# Tuning an antibody against the monooxygenase YcnE

The starting design is an antibody Fv that sits across helices and neighbouring loops of YcnE, a monooxygenase from Bacillaceae. All structures and binding outcomes here are predictions from modelled interfaces, not measurements.

Target sequence: MLVLHAFFKVDPNQREEYLGHARQVMEGSKAEEGCNSYHLYEDTLVPNAFVMVEEWKDAAALEYHFGTAHYKAFKEATVGMVVEPPQLVKYEVARKI

Starting design: VH: EVQLQESGPSLVKPSQTLSLTCSVTGDPKKVYRWSWIRKFPGNKLEYMGYIYGYDNKGYHPSLKSRISITRDTSKNQHYLQLSSVTTEDTATYYCANTSSGYWGEGTLVTVSA VL: DIVLTQSPATLSVTPGDSVSLSCRASQSVQKYLHWYQQKSHESPRLLIKYAKKLASGIPSRFSGSGSGTDFTLSINSVETEDFGMYFCQQRLSKVITFGGGTKLEIK

The predicted pose of the binder on its target:
């Protein structure tokens, strides 16, 4: 089981466009068989600092996700909406307690 | 690579509607927001407004009653309409995506009788 | 509206000089400030994003600094191709605004 945190610092001028694309990729991702959960959160102290918190069955599920049309569309649409490149942190879960 | 080109009349009479077209070539799917900016004589820049998608629009408050920005996705074109023009609307008009730094060449529009 | 005040209005220099252009905001724009260059008969060209990030294809002699209300564009060893207008743009507010510009001209 893999957990992914993808961190985004969004240009305030394009916040609403970013959120629209994020909703679309969340809908597509939640429909994938290998997706256990997929949610976007915002830092309550730092406006426009978002994290996508994702849980995937295994590495194969995550690799499938990166090849989907909804993921590619999100990446292409949002590249100009972020202040810096997104940062991904991936965790391999030993067990869920 | 995305390229933008403004087109339309270079001379418009007072009280008429200024209508401009922005034609987009290259890979327009990579850019979702299109803006109109004008540069007045004396080098002052004004952000006029934008269109994002079909119905998401934002206009500068001073122009809100006179401006319309629309698009035709089948032609990869965006349109600016500015009604009730005066000589104070004389400017070079640009279509642009200011986040990505894509700007058209600009078109000078003169408003005079 | 957030007002951006650029100074000086005109800066006359000899090629090889190093210069600094100022942009001051009427209220904090944090780091959400871009710099543009516009040469005669050309469209604006993005130089600096988010106060200090060099845009693609821009020479390293250009740099940006500052945050909040005070911002600086620096050109180390001005070249003849650098003469023209320079504008700052803030993007923190929904209403994007530009500075009045600084003209960089040959002495």
């Amino acid at each position: 089981m893999l957990v992914l945190h993808a961190f985004f610092k969004v240009d305030p001028n394009q916040r609403e466009e970013y959120l629209g694309h994020a909703r679309q990729v969340m809908e597509g991702s939640k429909a994938e068989e290998g997706c256990n959960s997929y949610h976007l959160y915002e830092d309550t102290l730092v406006p426009n600092a978002f994290v996508m918190v994702e849980e995937w069955k295994d590495a194969a599920a995550l690799e499938y996700h990166f090849g989907t049309a909804h993921y590619k569309a999100f990446k292409e649409a949002t590249v100009g909406m972020v202040v810096e490149p997104p940062q991904l942190v991936k965790y391999e879960v030993a067990r869920k307690i | 690579e995305v390229q933008l080109q403004e087109s339309g009349p270079s001379l418009v009479k007072p009280s008429q509607t200024l209508s401009l077209t922005c034609s987009v070539t290259g890979d327009p799917k990579k850019v979702y927001r299109w803006s109109w900016i004008r540069k007045f004589p004396g080098n002052k820049l004004e952000y006029m407004g934008y269109i994002y998608g079909y119905d998401n629009k934002g206009y500068h408050p001073s122009l809100k009653s006179r401006i319309s920005i629309t698009r035709d996705t089948s032609k990869n074109q965006h349109y600016l309409q500015l009604s009730s023009v005066t000589t104070e609307d004389t400017a070079t008009y640009y279509c642009a995506n200011t986040s990505s730094g894509y700007w058209g060449e600009g078109t000078l529009v003169t408003v005079s009788a | 509206d957030i007002v951006l005040t650029q100074s000086p209005a005109t800066l006359s220099v000899t090629p090889g000089d190093s210069v600094s252009l100022s942009c001051r905001a009427s209220q904090s724009v944090q780091k959400y400030l871009h710099w543009y260059q516009q040469k005669s008969h050309e469209s604006p060209r993005l130089l600096i994003k988010y106060a200090k990030k060099l845009a693609s294809g821009i020479p390293s002699r250009f740099s940006g600094s500052g945050s909040g209300t005070d911002f600086t564009l620096s050109i180390n060893s001005v070249e003849t191709e650098d003469f023209g207008m320079y504008f700052c743009q803030q993007r923190l507010s929904k209403v994007i605004t530009f500075g009045g510009g600084t003209k960089l001209e040959i002495k």

Heavy- and light-chain residues carry the prefixes H: and L:, and target residues have none. Numbering runs sequentially along each chain.

The heavy chain reaches from Asn13 and Gln14 to the helical residues Glu17, His21 and Ala77. The light chain covers the loops, touching Asp11, Pro12, Asn13, Val83 and Glu84. Each variant is built on, and compared with, the best design so far, called the parent.

## 1. What do new rings and an aspartate do?

This variant combines H:p.Tyr32Trp, H:p.Ser99Asp and L:p.Tyr32His. In the parent, H:Tyr32 rests against His21 and Ala77, H:Ser99 hydrogen-bonds to Gln14, and L:Tyr32 leans on Pro12.

Predicted affinity falls sharply, and no reliable binding arrangement emerges. An aspartate may be unwelcome near Asp11 and Glu17, but the mutations cannot be judged separately.

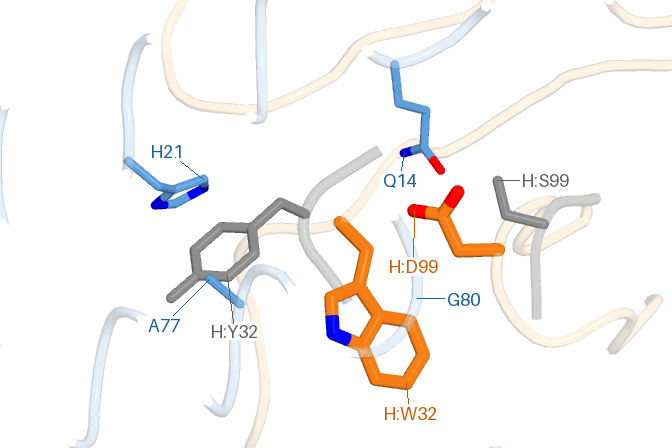
H:p.Tyr32Trp and H:p.Ser99Asp overlaid on the parent's pose near Gln14, His21 and Ala77, with old side chains gray, new ones orange and target residues blue. The close-ups each come from a single predicted structure, whose polar contacts are dashed; the text goes by what most predictions agree on, which may be fewer bonds.

## 2. What if the positive charges move?

H:p.Tyr32Lys and H:p.Arg33Gln come with H:p.Ser100Arg and L:p.Ile96Leu. Beside H:Tyr32 in CDR-H1, H:Arg33 pairs with Glu17 and hydrogen-bonds to Asn13. L:Ile96 also touches Asn13, while H:Ser100 has no steady partner.

The set is predicted to weaken binding greatly. With the variant's placement uncertain, no single cause can be identified.

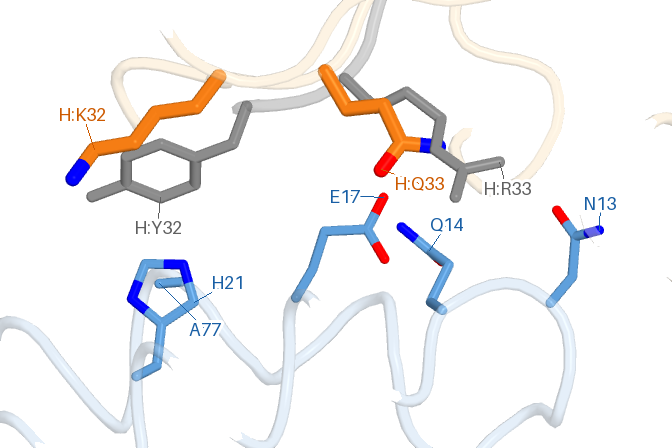
H:p.Arg33Gln and H:p.Tyr32Lys overlaid on the parent's pose near Asn13, Glu17, His21 and Ala77.

## 3. How do larger side chains fare beside His21?

The mutations are H:p.Tyr32Trp, H:p.Tyr52Arg, H:p.Ser99Val and L:p.Ile96Leu. Both tyrosines touch His21, and H:Tyr52 also lies against Glu17. H:Ser99 and L:Ile96 meet Gln14 and Asn13, respectively.

Together they are predicted to be very harmful, leaving no dependable model of the complex. Crowding is possible, and valine cannot supply serine's side-chain hydrogen bond.

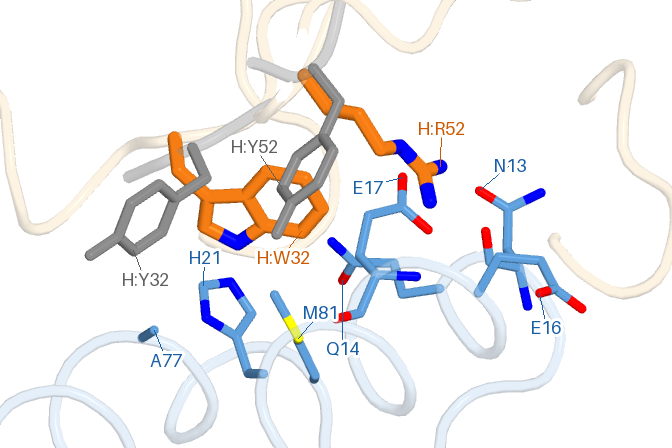
H:p.Tyr32Trp and H:p.Tyr52Arg overlaid on the parent's pose near Glu17, His21 and Ala77.

## 4. Lysine or tyrosine beside Glu84?

L:p.Lys53Tyr replaces a CDR-L2 lysine that forms a salt bridge with Glu84 and a hydrogen bond to the Val83 backbone.

Predicted affinity falls, and the binding position becomes uncertain. A flexible, positive side chain probably suits this acidic loop better than a neutral ring.

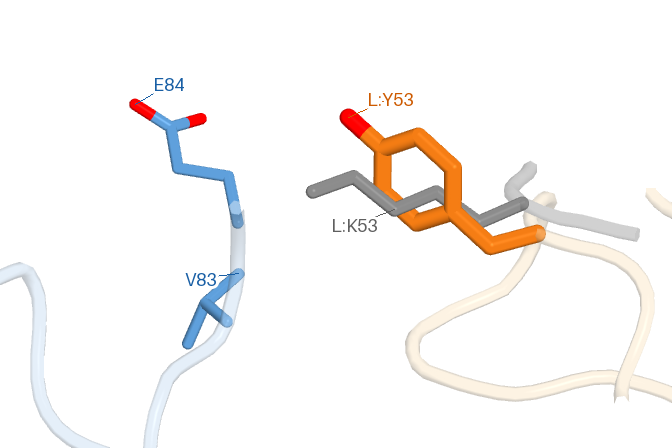
L:p.Lys53Tyr beside Val83 and Glu84.

## 5. What comes of reshaping CDR-H1 and CDR-H2 together?

This variant carries H:p.Tyr32Phe, H:p.Arg33Gln, H:p.Tyr52Ser and H:p.Tyr54Phe. The old residues at H:32, H:33 and H:52 collectively touch Asn13, Glu17, His21 and Ala77, whereas H:Tyr54 makes no consistent contact.

The combination is predicted to strengthen binding and becomes the parent. H:Phe54 lies along the helix over Glu17, Gly20, His21 and Gln24, where glycine's lack of a side chain plausibly leaves room for a ring. H:Ser52 hydrogen-bonds to Glu17, H:Gln33 bonds to Gln14, and H:Phe32 adds Met81 to its neighbours.

These gains apparently outweigh losing the Glu17 salt bridge and some contact with Pro12 and Asn13, though the credit belongs to the group.

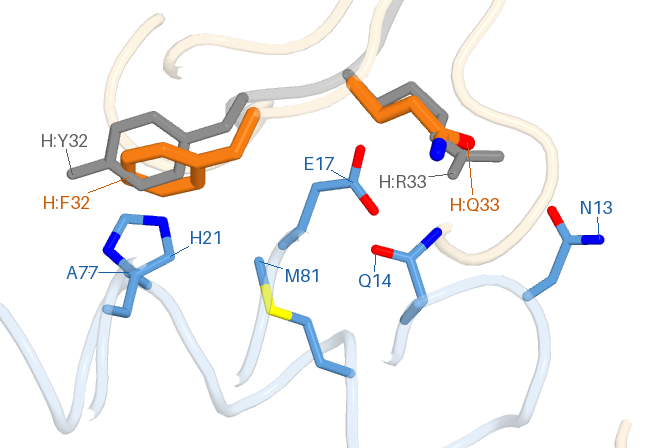
H:p.Tyr32Phe and H:p.Arg33Gln near Asn13, Gln14, Glu17, His21, Ala77 and Met81.

## 6. What if two tyrosines return alongside an isoleucine?

H:p.Phe32Tyr and H:p.Ser52Tyr restore starting residues, while H:p.Phe54Ile replaces the ring on the helix. The parent uses H:Phe32 against His21, Ala77 and Met81, and H:Ser52 against Glu17.

This is predicted to destabilize the complex severely, and the antibody finds no convincing position. Losing the flat face of H:Phe54 may contribute, as may the added bulk beside it.

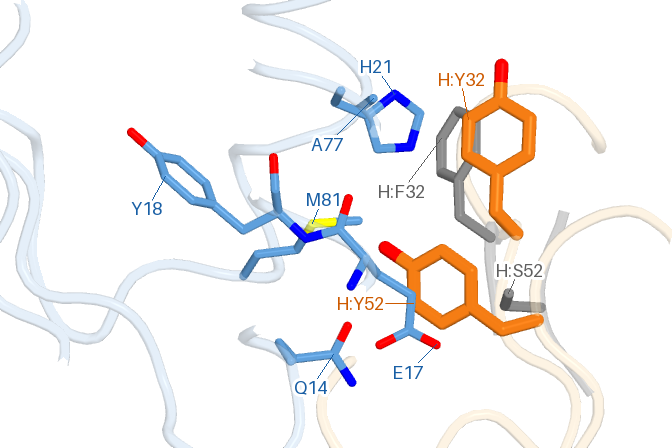
H:p.Phe32Tyr and H:p.Ser52Tyr overlaid on the parent's pose near Glu17, His21, Ala77 and Met81.

## 7. How do asparagine, tryptophan and proline fit?

H:p.Phe32Asn changes the ring touching His21, Ala77 and Met81, and H:p.Ser52Pro changes the serine bonded to Glu17. H:p.Tyr50Trp enlarges a residue with no steady target contact.

Predicted affinity drops steeply, with no trustworthy structure to inspect. Proline lacks serine's hydroxyl and could also distort CDR-H2.

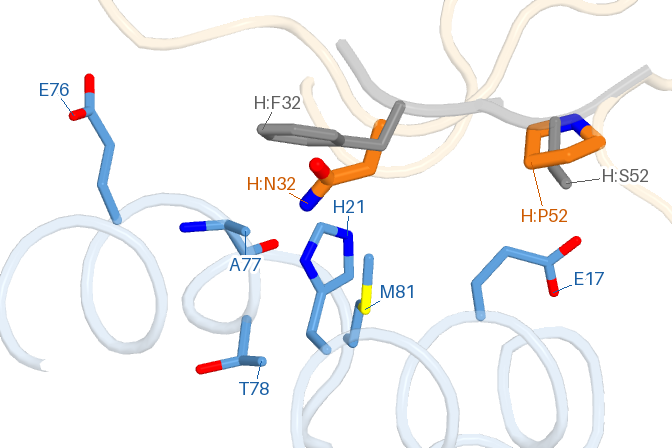
H:p.Phe32Asn and H:p.Ser52Pro overlaid on the parent's pose near Glu17, His21, Ala77 and Met81.

## 8. What happens when Asp11 gets different partners?

H:p.Gln33Arg, at the Gln14 contact, accompanies L:p.Tyr50Phe and L:p.Arg91Tyr. L:Tyr50 hydrogen-bonds to Asp11 and touches Val83, while L:Arg91 forms a salt bridge with Asp11.

The variant is predicted to weaken binding drastically, and its placement is unresolved. A likely contributor is that Asp11 loses a hydroxyl partner and a countercharge at once.

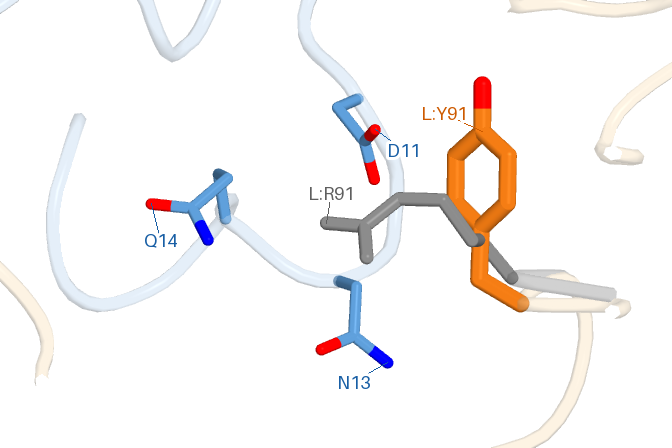
L:p.Arg91Tyr overlaid on the parent's pose near Asp11, Asn13 and Gln14.

## 9. Glycine or serine in CDR-H2?

H:p.Gly53Ser adds a small side chain where the parent has no regular contact with the target.

Predicted affinity rises, and the mutation is kept. H:Ser53 hydrogen-bonds to Glu17, and since nothing else is mutated, that bond is a plausible explanation. A hydroxyl can reach the carboxylate while adding little bulk beside H:Phe54.

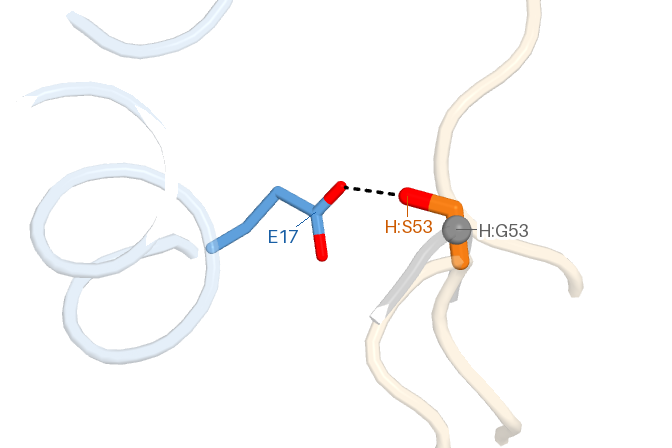
H:p.Gly53Ser beside Glu17.

## 10. What do changes across all three heavy-chain CDRs bring?

H:p.Val31Ser, H:p.Tyr50Asn and H:p.Ser100Arg all replace residues without a steady hold on the target.

The trio is predicted to stabilize the complex and is carried forward. H:Arg100 hydrogen-bonds to the backbone of Glu76 and Ala77 and rests against Gly80. Arginine suits such a spot, because carbonyls near a helix end are often free to accept hydrogen bonds.

H:Ser31 now touches Ala77, H:Ser53 adds bonds to His21 and the Glu17 backbone, and H:Asn50 makes no lasting contact. H:Phe32 loses its contacts, so the gain may reflect a broader rearrangement.

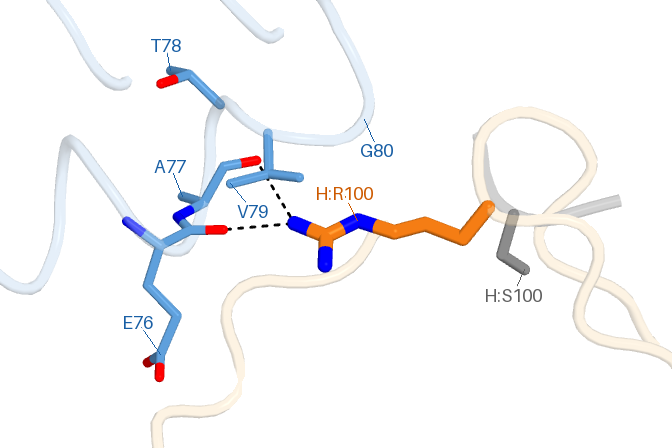
H:p.Ser100Arg beside the stretch from Glu76 to Gly80.

## 11. How do related side chains and a smaller one combine?

H:p.Ser53Asn and H:p.Arg100Lys alter the residues bonded to Glu17 and His21, and to Glu76 and Ala77. L:p.Tyr32Trp and L:p.Ile96Ser alter those touching Pro12 and Asn13.

These changes are predicted to be highly harmful, and no clear binding geometry remains. Lysine keeps the charge but lacks arginine's broad hydrogen-bonding head, which is one possible cause among several.

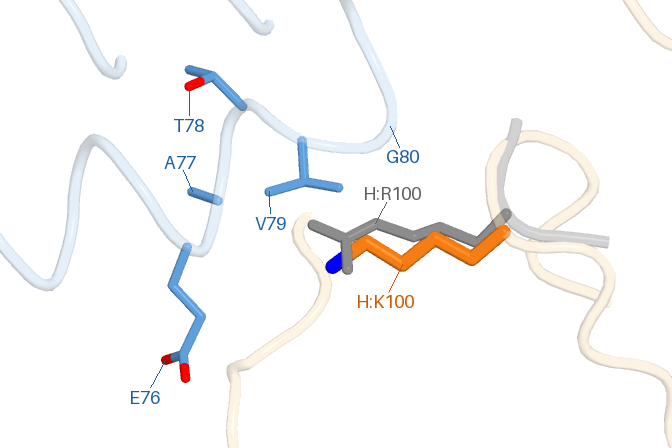
H:p.Arg100Lys overlaid on the parent's pose beside Glu76 through Gly80.

## 12. What about histidines in CDR-H1 and smaller residues in CDR-L3?

H:p.Ser31His and H:p.Gln33His change the contacts with Ala77 and Gln14. L:p.Arg91Leu and L:p.Ile96Thr replace neighbours of Asn13, including the arginine paired with Asp11.

The variant is predicted to weaken binding. H:His31 reaches His21 as well as Ala77, but H:His33 touches Gln14 without a hydrogen bond, L:Leu91 cannot form the salt bridge, and L:Thr96 only grazes Asn13. Bonds from H:Ser53 to His21 and H:Arg100 to Glu76 also disappear. New ones from H:Ser99 to Asp11 and Asn13, and from H:Arg100 to Gln14, apparently do not compensate.

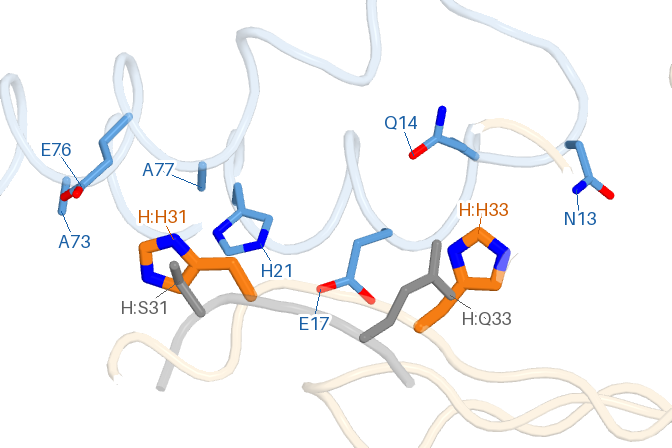
H:p.Ser31His and H:p.Gln33His near Asn13, Gln14, His21 and Ala77.

## 13. Arginine or proline in CDR-H3?

H:p.Arg100Pro replaces the residue that touches Gly80 and bonds to the backbone of Glu76 and Ala77.

Predicted affinity plummets. H:Pro100 keeps no steady contact, and the surroundings shift. H:Ser99 bonds to the Gly80 backbone, H:Gln33 trades Gln14 for Asn13, and L:Lys31 approaches the like-charged Lys9. Proline donates no hydrogen bonds and restricts the loop, and both effects probably matter.

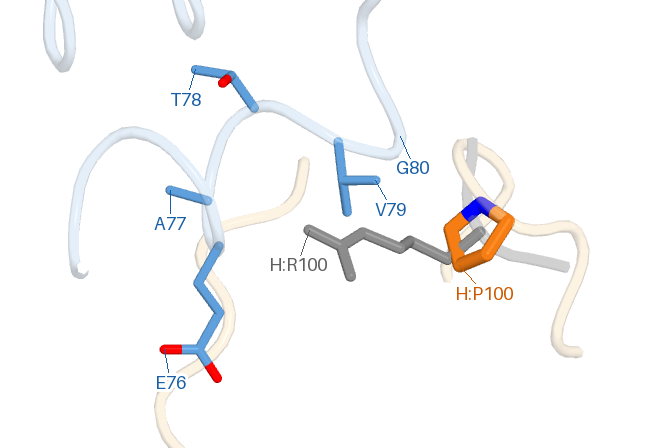
H:p.Arg100Pro beside Glu76 through Gly80.

## 14. Phenylalanine or valine against the helix?

H:p.Phe54Val changes only the residue spanning Glu17, Gly20, His21 and Gln24.

It is predicted to destabilize the complex greatly, leaving the antibody's position in doubt. Valine is hydrophobic too, but it is probably too short to cover this patch.

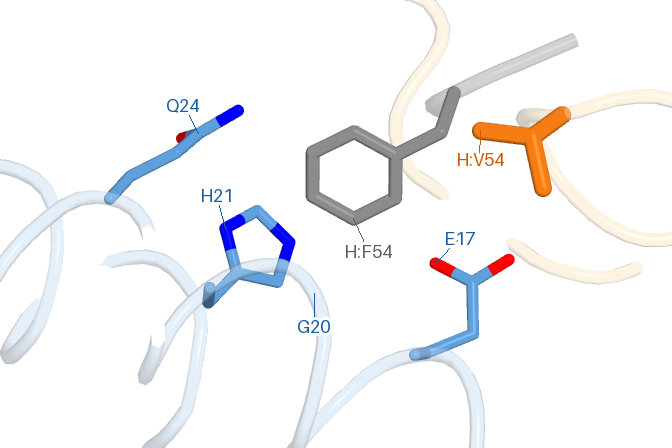
H:p.Phe54Val beside Glu17, Gly20, His21 and Gln24.

## 15. What if arginines face the acidic residues?

H:p.Ser53Arg and L:p.Tyr50Arg replace hydrogen-bond partners of Glu17 and Asp11. H:p.Arg100Asn shortens the side chain reaching Glu76 and Ala77.

Predicted affinity falls a long way, and the complex cannot be modelled reliably. Opposite charges may be no help if the side chains do not fit, though the loss of H:Arg100 could also be responsible.

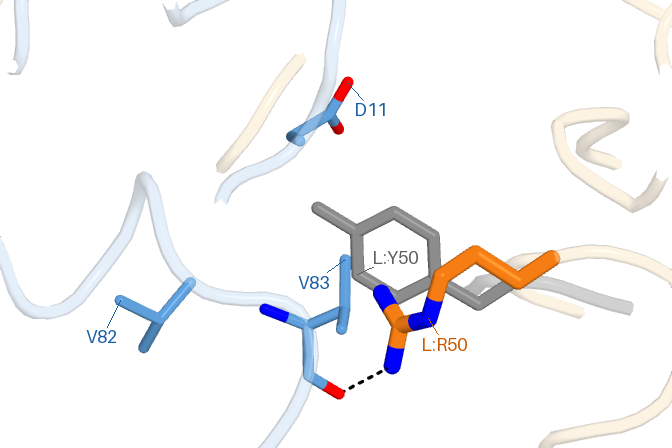
L:p.Tyr50Arg near Asp11, Val82 and Val83.

## 16. How does a less polar set behave?

H:p.Ser31Ala and H:p.Arg100Leu change residues touching Ala77, H:p.Phe54Leu changes the ring over Gly20, and L:p.Arg91Tyr changes the charged partner of Asp11.

The set is predicted to weaken binding severely and yields no settled arrangement. It removes the ring and both arginines together, so the blame may be shared.

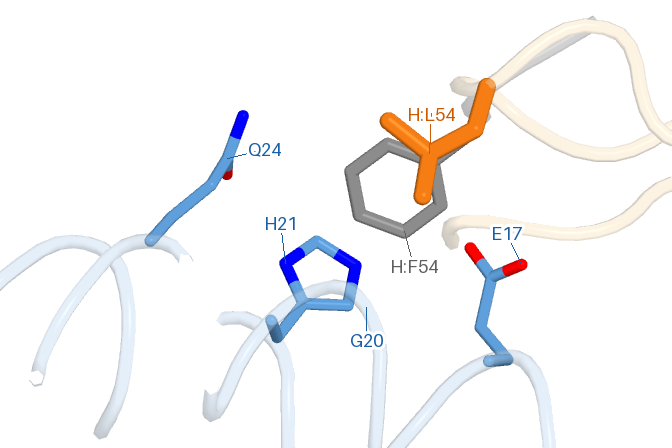
H:p.Phe54Leu overlaid on the parent's pose near Glu17, Gly20, His21 and Gln24.

## 17. What do changes at the edge of the interface do?

H:p.Asp55Gly and H:p.Gly58Tyr alter CDR-H2 residues with no consistent target contact. L:p.Leu92Ala trims a side chain resting on Pro12.

This variant is predicted to be helpful and is kept. Neither new heavy-chain residue engages the target steadily, and L:Ala92 just brushes Pro12. However, L:Arg91 packs against Asp11, and the backbones of L:Ser93 and L:Lys94 bond to Asn13. The smaller alanine may let CDR-L3 settle closer, and removing an aspartate may ease repulsion from Glu17, but neither idea is tested alone.

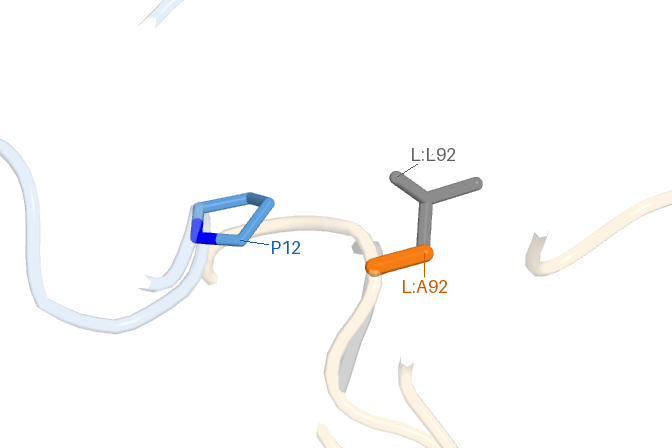
L:p.Leu92Ala beside Pro12.

## The resulting design

Variant 17 is the best overall and carries the mutations from variants 5, 9, 10 and 17. Its predicted binding is far stronger than the starting design's, and its interface is modelled with confidence.

Final design: VH: EVQLQESGPSLVKPSQTLSLTCSVTGDPKKSFQWSWIRKFPGNKLEYMGNISSFGNKYYHPSLKSRISITRDTSKNQHYLQLSSVTTEDTATYYCANTSRGYWGEGTLVTVSA VL: DIVLTQSPATLSVTPGDSVSLSCRASQSVQKYLHWYQQKSHESPRLLIKYAKKLASGIPSRFSGSGSGTDFTLSINSVETEDFGMYFCQQRASKVITFGGGTKLEIK

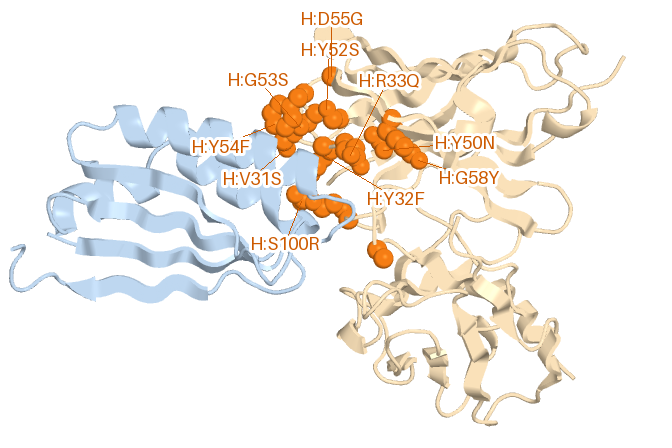
The final complex, with the target pale blue, the binder pale orange and side chains that differ from the start as orange spheres.

## What does YcnE want from a binder?

Along the helix from Glu17 to Gln24, the predictions favor phenylalanine at H:54 beside a small hydroxyl at H:53. Near the end of the other helix, they favor arginine at H:100 bonding to the backbone of Glu76 and Ala77, with H:Lys29 also pairing with Glu76.

On the loops, the favored design holds Asp11 with the charge of L:Arg91 and the hydroxyl of L:Tyr50. L:Lys53 bonds to the Val83 backbone, although its Glu84 salt bridge is absent from the final model. L:Tyr32 covers Pro12, L:Ile96 and the CDR-L3 backbone meet Asn13, and neutral, polar H:Gln33 and H:Ser99 bond to Gln14.

Single mutations argue most directly against valine at H:54, proline at H:100 and tyrosine at L:53. Combined variants also caution against other aliphatic residues at H:54, larger ones at H:53 and removing the charge at L:91. Overall, the predictions favor a flat ring over Gly20, surrounded by hydrogen-bond donors sized to reach their partners.